# A helical minibinder against a CENP-V/GFA domain-containing protein

The target is a CENP-V/GFA domain-containing protein, possibly just one domain of it, and the binder is an 82-residue minibinder.

Target sequence: MRGECICGAIVFEVTGSLPGLYQCHCSICRKQGGSASNTGMIVAKGNFSWLSGQKNISSYVKESGFRSDFCSVCGAVVPNRFRDRPYVWVPAGALDDSEPLEIIAHICVGSKASWDKLIPKELAQYDSMPTLTELIDLVHLNTGS

Starting binder: GKYKKEAEKIAVKYSDAVDQLIYKYAQRSPKSKENVAKVQNLRDKLQAVWDQIEDEEMTEASLADVRSKLEAILAEAKRVLQ

In silico complex, binder last:
């Protein structure tokens, strides 16, 4: 499965068994995407490759450890290392949608925007951020590892 | 194997401890390039240890090396994020 920024200057690839997606509803994620949530995929670093354009990546980093990588040409959010873990965070909206993906969990729903409607009963919901290990394990539940 | 699973367990423990120190530091410190760099340096060191665990064959000797690095990183975090 391939992904890219808006202008195509940055191109990447995700391989292997695809994990589930999650949505984070915290205020920082809403600001990063300009939307109700941020939808992410967390892939093992061995299943991720940059195909071109890494030199066009710009970063914003907070002292809390929050990181937003984006295309310096078009501004689109692009993948970045998932904190210090051997995983890559992938913005789901950058993927080419060539294979079926499913949102399996919502996190930080205690910070959800009042105008955002959820279907709470069918999916796992977390009031706040789970631990990084818990989130990684959750999105890989059905990958067999 | 056995050594990799133990190294991961230790790395989770120390990463979580450093994350708590960073979180408290971020709450009480003014935003500045110096403070961001200080936190990023600690995270870069943790990242290098996680990459060692993932990319190398773990032995009894490399597990001891990982433990020593993690102990040093936590000690540094306690000093610089006070």
């Amino acid at each position: 499965m391939r992904g890219e920024c808006i202008c195509g200057a940055i191109v990447f690839e995700v391989t292997g068994s695809l994990p589930g997606l999650y949505q984070c509803h915290c205020s920082i994620c809403r600001k990063q995407g300009g939307s109700a949530s941020n939808t992410g995929m967390i892939v093992a670093k061995g299943n991720f490759s940059w195909l071109s354009g890494q030199k066009n990546i710009s970063s914003y980093v907070k002292e809390s450890g929050f990181r937003s990588d984006f295309c310096s040409v078009c501004g689109a959010v692009v993948p970045n290392r998932f904190r210090d873990r051997p995983y890559v965070w992938v913005p789901a909206g950058a993927l080419d949608d060539s294979e079926p993906l499913e949102i399996i969990a919502h996190i930080c729903v205690g910070s959800k925007a009042s105008w955002d409607k959820l279907i709470p009963k069918e999916l796992a919901q977390y009031d706040s951020m789970p631990t990084l290990t818990e989130l990684i394990d959750l999105v890989h539940l059905n990958t067999g590892s | 194997g056995k050594y990799k699973k133990e190294a991961e367990k230790i790395a989770v423990k120390y990463s979580d401890a450093v994350d708590q120190l960073i979180y408290k530091y971020a709450q009480r410190s003014p935003k500045s390039k110096e403070n961001v760099a200080k936190v990023q340096n600690l995270r870069d060191k943790l990242q290098a240890v996680w990459d060692q665990i993932e990319d190398e064959e773990m032995t009894e000797a490399s597990l001891a090396d990982v433990r020593s690095k993690l102990e040093a990183i936590l000690a540094e975090a306690k000093r610089v994020l006070q």

The site is mostly loop and rich in charge. On the target it comprises the stretch from Val61 to Gly65, a loop carrying Arg81, Arg83, Asp84, Arg85 and Pro86, another bearing Lys45, and the segment from Met129 to Thr133. The binder meets it mainly with helices 1 and 2. Below, target residues are labelled as such, and all others belong to the binder.

Every structure and binding outcome here comes from computation rather than experiment.

## Helix 2 and its neighbours

The R43D/Q47N variant is predicted to bind far less avidly than the starting design. In the start, Arg43 on helix 2 hydrogen-bonds to the backbone of target Ser64 and rests on target Gly65, close to the like charge of target Arg83. A turn along, Gln47 lies against target Arg81 and Asp84. The variant has no reliable pose, and the effects of its mutations cannot be separated.

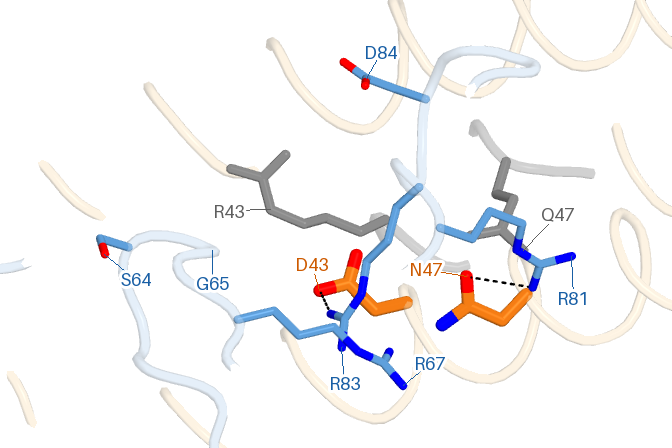
R43D and Q47N, with old side chains in gray, new ones in orange, and target residues including Ser64, Arg83 and Asp84 in blue. These views use one predicted model apiece and draw its polar contacts as dashes; the text counts only contacts that most of the models share.

For S29R with D55Y, the computed consequence is a large loss in binding. Ser29, in a loop, only grazes target Glu63, whereas Asp55 on helix 2 forms a salt bridge with target Lys45. Tyrosine cannot supply that charge, but with no dependable model of the complex, either mutation could be responsible.

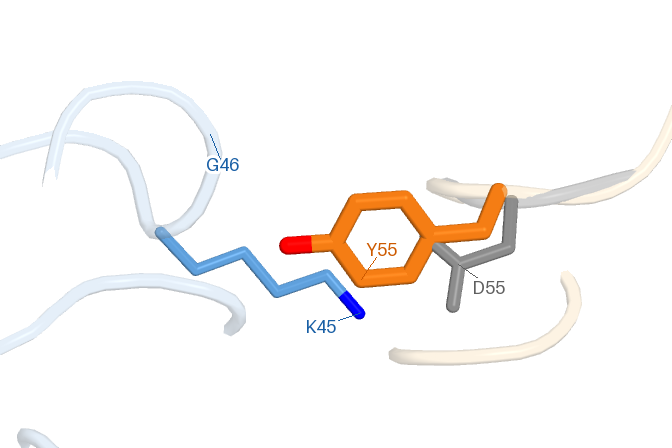
D55Y overlaid on the earlier design's pose, near target Lys45 and Gly46.

Carrying A26K and Q47K, the binder is expected to bind far worse than the start. Ala26 on helix 1 fits against target Glu63 and Ser64, where lysine may be too long, and Lys47 would bring positive charge toward target Arg81. Both ideas are conjecture, since this variant cannot be placed with confidence.

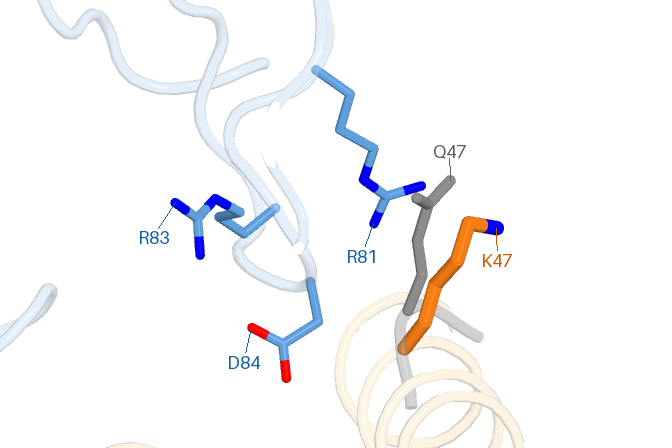
Q47K beside target Arg81, Arg83 and Asp84.

The D16E/V36D variant is predicted to bind much less avidly than the start. Asp16 on helix 1 pairs with target Arg85, and Val36 on helix 2 sits against target Val61 and Glu63. Glutamate keeps the charge at a longer reach, while Asp36 would put an acid beside a hydrophobic residue and another acid. The latter looks the harsher change, but there is no trustworthy pose to check.

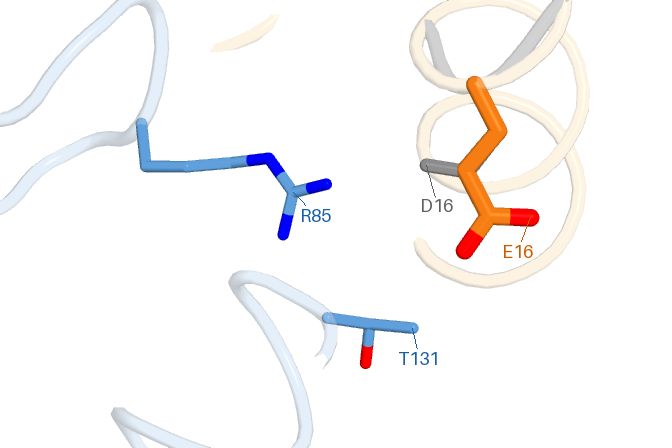
D16E superimposed on the earlier design's pose, with target Arg85 and Thr131.

R43I brings a predicted gain in binding and becomes the best design so far. Isoleucine gives up the hydrogen bond to the backbone of target Ser64 and settles against target Arg83 and Asp84. Elsewhere, Asp19 gains a salt bridge with target Arg83, Gln47 hydrogen-bonds to that arginine's backbone, and Val36 reaches target Lys62. Replacing a repelling charge with a nonpolar surface probably lets target Arg83 lie more comfortably against the binder.

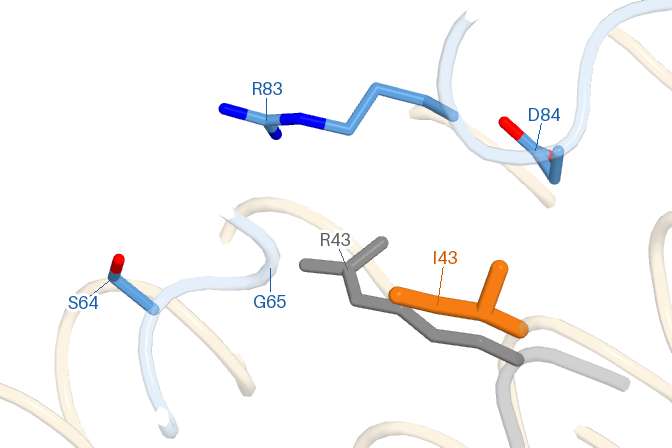
R43I among target Ser64, Gly65, Arg83 and Asp84.

## Around target Asp84 and Thr133

With L46Y and D55L added, the binder is modelled as binding far worse than the R43I design, and its placement becomes uncertain. Leu46 on helix 2 touches target Asp84, where a tyrosine ring may not fit, and Leu55 cannot keep the salt bridge to target Lys45. Asp55 is again removed alongside another change, so its own contribution stays unresolved.

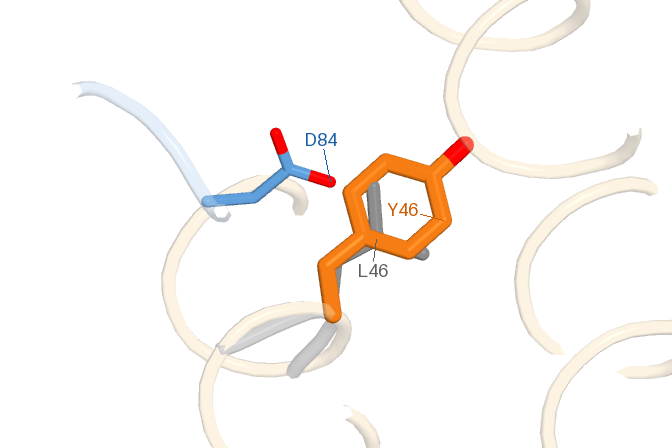
L46Y laid onto the earlier design's pose, next to target Asp84.

The S15K variant is expected to bind far less avidly than the best design so far. Ser15 on helix 1 hydrogen-bonds to target Asp84. Lysine might seem a natural partner for that acid, yet no convincing complex emerges. Target Arg83 and Arg85 flank the aspartate, so a long cationic side chain probably meets crowding and repulsion.

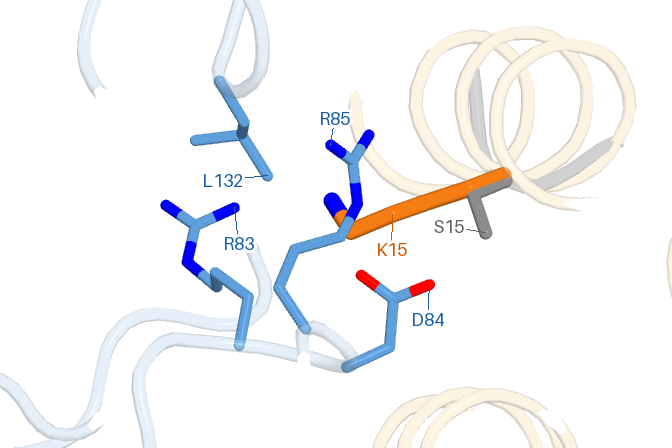
S15K overlaid on the earlier design's pose, with target Arg83, Asp84, Arg85 and Leu132.

For W50N, the computed result is a loss in binding. Trp50 on helix 2 hydrogen-bonds to target Asp84 and spreads its ring across target Asp84, Arg85 and Pro86. Asparagine manages a hydrogen bond to the backbone of that aspartate but packs only against the proline, which suggests that the ring's breadth matters.

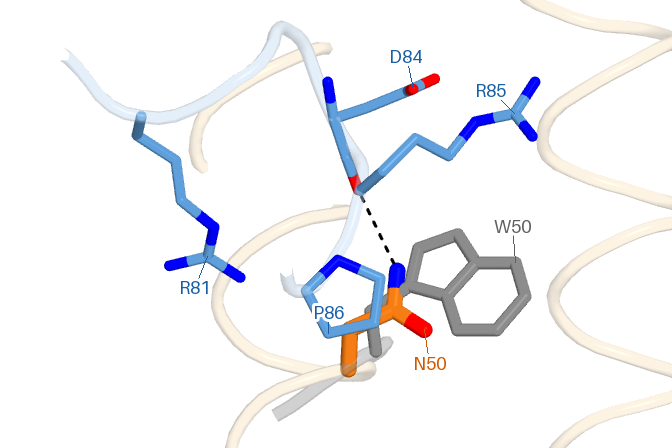
W50N against target Arg81, Asp84, Arg85 and Pro86.

Carrying V12Q, the binder is predicted to bind about as well as the best design so far, and the mutation is not kept. Val12 on helix 1 scarcely reaches target Thr133. The longer glutamine does rest against it, but this contact apparently adds little.

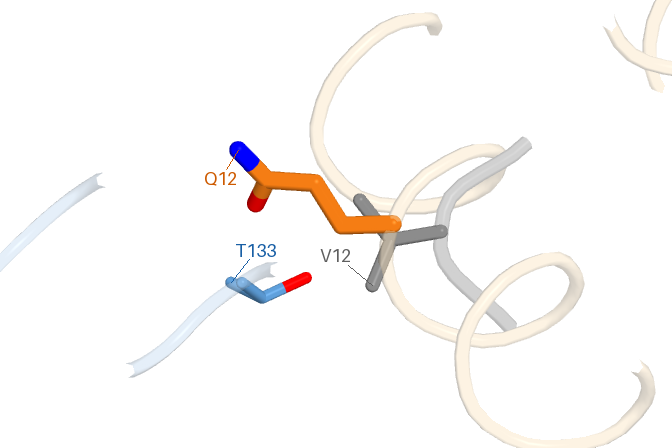
V12Q beside target Thr133.

## Helix 2 against target Lys45, Arg81 and Pro86

The Q47V/E54R variant is predicted to bind less avidly than the best design so far. Val47 still touches target Asp84 but loses glutamine's contacts with target Arg81 and the backbone of target Arg83. Glu54 lies against target Pro86, whereas its arginine replacement sits near the like charge of target Lys45. New contacts form elsewhere, including Asp16 with target Thr133, but Ser15 loses its hydrogen bond to target Asp84 and Asp19 its salt bridge. Neither mutation can be singled out.

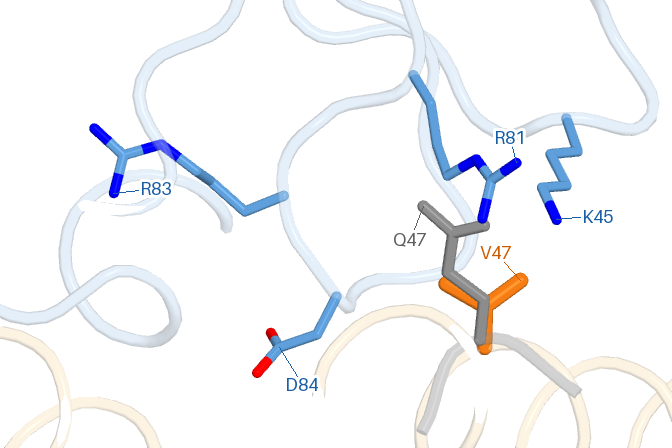
Q47V with target Lys45, Arg81, Arg83 and Asp84.

D51N produces a large loss in computed binding. Asp51 forms salt bridges with target Lys45 and Arg81, while asparagine retains just a hydrogen bond to the lysine. Trp50 also stops packing against target Asp84. Since acid and amide are nearly the same size, the missing charge is the likely cause.

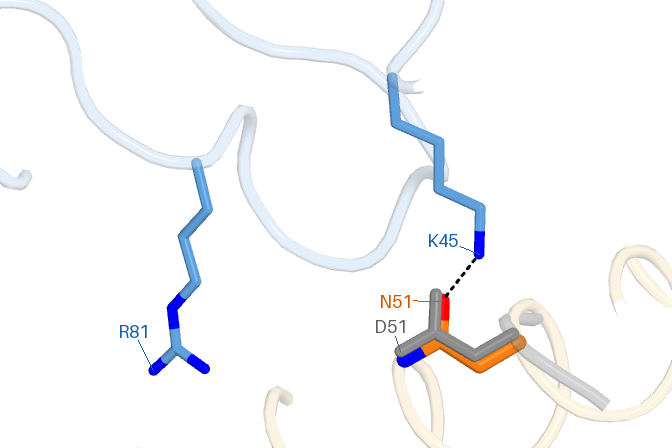
D51N beside target Lys45 and Arg81.

Carrying E54K, the binder is expected to bind far worse than the best design so far, and it has no reliable pose. The contact between Glu54 and target Pro86 hardly explains so large an effect. Repulsion from nearby target Lys45 is plausible, and would fit the position of Arg54 seen earlier.

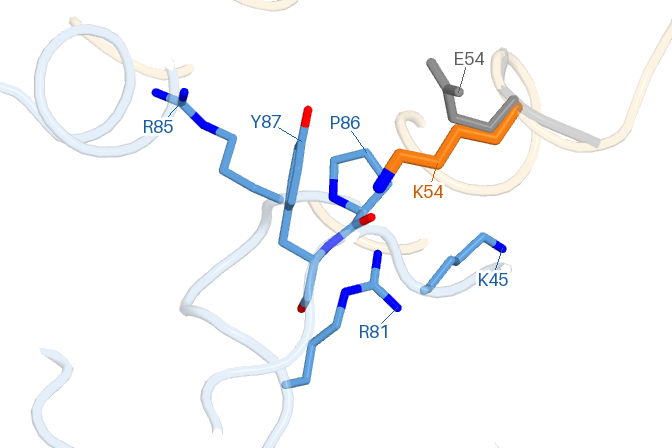
E54K superimposed on the earlier design's pose, near target Lys45, Arg81, Arg85 and Pro86.

The W50V variant is predicted to bind far less avidly than the best design so far and cannot be confidently positioned. Valine has neither tryptophan's broad ring nor the side-chain hydrogen bonding that asparagine preserves. Hydrophobicity alone seems insufficient here.

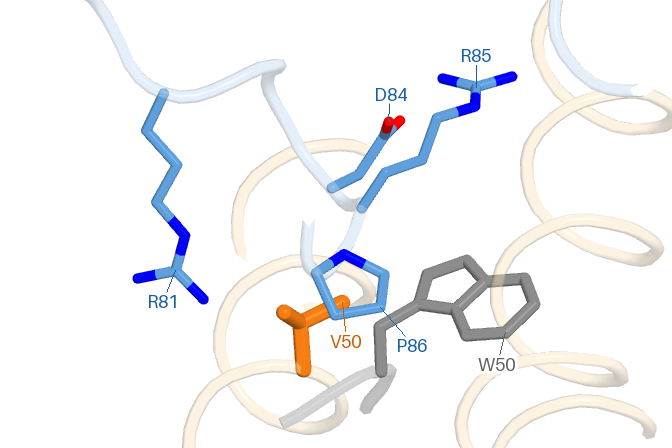
W50V facing target Arg81, Asp84, Arg85 and Pro86.

Q47A yields a modelled gain in binding and joins R43I in the best design so far. Alanine still touches target Arg81 and Asp84 but gives up the hydrogen bond to the backbone of target Arg83, so the contacts do not explain the gain. A small, helix-favoring residue may simply be easier to accommodate.

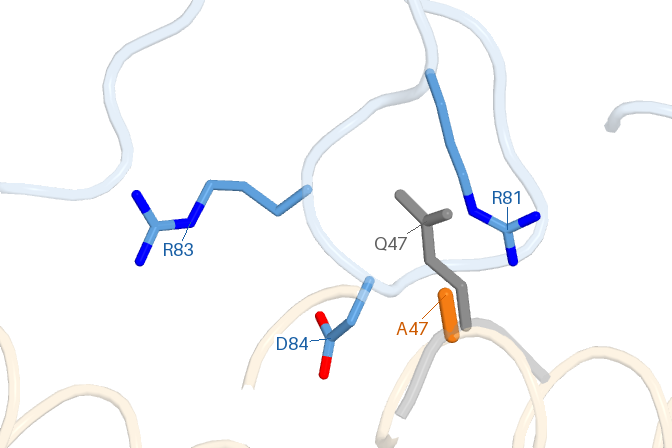
Q47A beside target Arg81, Arg83 and Asp84.

With D51N on this new background, the binder is predicted to bind worse than the R43I/Q47A design. This time Asn51 hydrogen-bonds to target Lys45 and Arg81, and Asp19 comes close to the like charge of target Asp84. Even with the same partners, neutral hydrogen bonds appear a poor substitute for salt bridges.

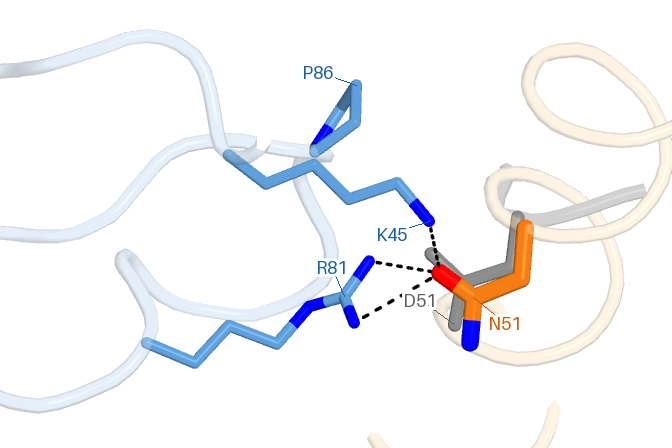
D51N with target Lys45, Arg81 and Pro86.

## Both helices along target Arg83 and Arg85

The V36N/A47R variant is expected to bind far less avidly than the best design so far. Asn36 trades valine's packing against target Val61 for hydrogen bonds to the backbone of target Val61 and Glu63. Arg47 reaches the backbone of target Arg83 but brings its charge near target Arg67 and Arg81. Meanwhile, Asp19 switches from target Arg83 to target Arg85, and target Asp84 loses its Ser15 hydrogen bond and Trp50 packing. Repulsion may drive this rearrangement, though the mutations are not tested separately.

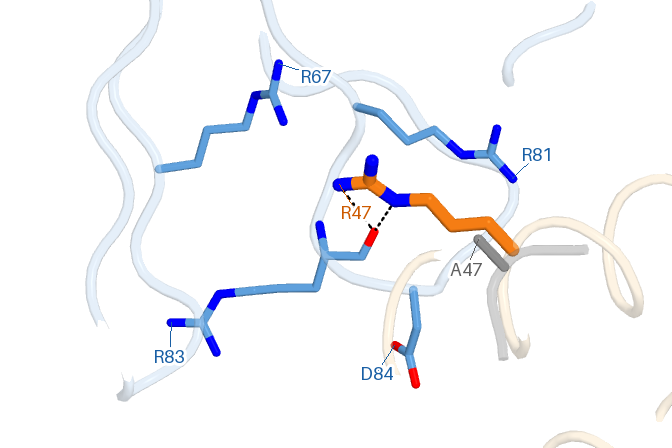
A47R among target Arg67, Arg81, Arg83 and Asp84.

For V12N with D19N, the predicted consequence is a gain in binding, and both are kept. Unlike valine, Asn12 hydrogen-bonds to target Arg85 and sits against target Thr133. Asn19, also on helix 1, exchanges the salt bridge with target Arg83 for hydrogen bonds to target Arg83 and Asp84, and touches target Leu132. Ser15 now engages target Arg85 and Asp16 meets target Thr131, while Ala47 and Glu54 lose contact with target Arg81 and Lys45, respectively. Amides may suit this loop of alternating charges because they both donate and accept hydrogen bonds, but the credit belongs to the pair.

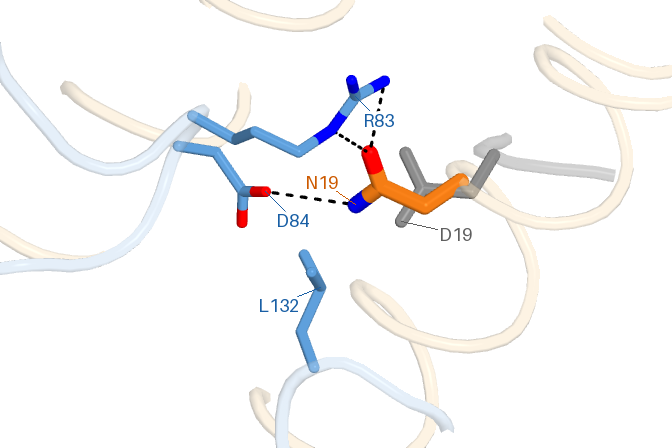
D19N beside target Arg83, Asp84 and Leu132.

## The interface as a whole

The best design overall carries V12N, D19N, R43I and Q47A. It is predicted to bind far better than the start, with a confidently modelled interface.

Final binder: GKYKKEAEKIANKYSDAVNQLIYKYAQRSPKSKENVAKVQNLIDKLAAVWDQIEDEEMTEASLADVRSKLEAILAEAKRVLQ

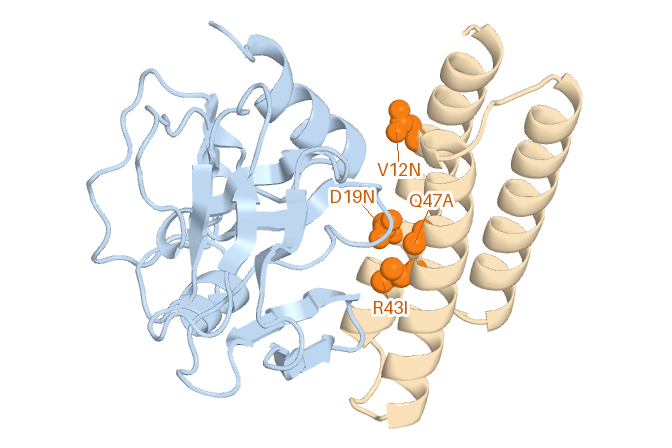
The final complex, with the target in pale blue, the binder in pale orange and the side chains that differ from the start as orange spheres.

The predictions favor a binder that holds the target's Arg83 to Pro86 loop between two helices. On helix 1 they favor short polar side chains: Ser15 for target Asp84, and asparagines at 12 and 19 taken together. On helix 2 they favor nonpolar Ile43, small Ala47, the broad ring of Trp50, and an acid at 51 for target Lys45 and Arg81. Asp16, Ala26, Val36, Leu46 and Asp55 also seem worth keeping, though that evidence comes only from paired mutations.

They disfavor lysine at 15 or 54, shrinking Trp50 and neutralizing Asp51, and, less certainly, positive charge at 47. Against this arginine-rich site, the modelled preference is for acids where target Lys45 and Arg81 converge, and for neutral side chains directly around target Asp84.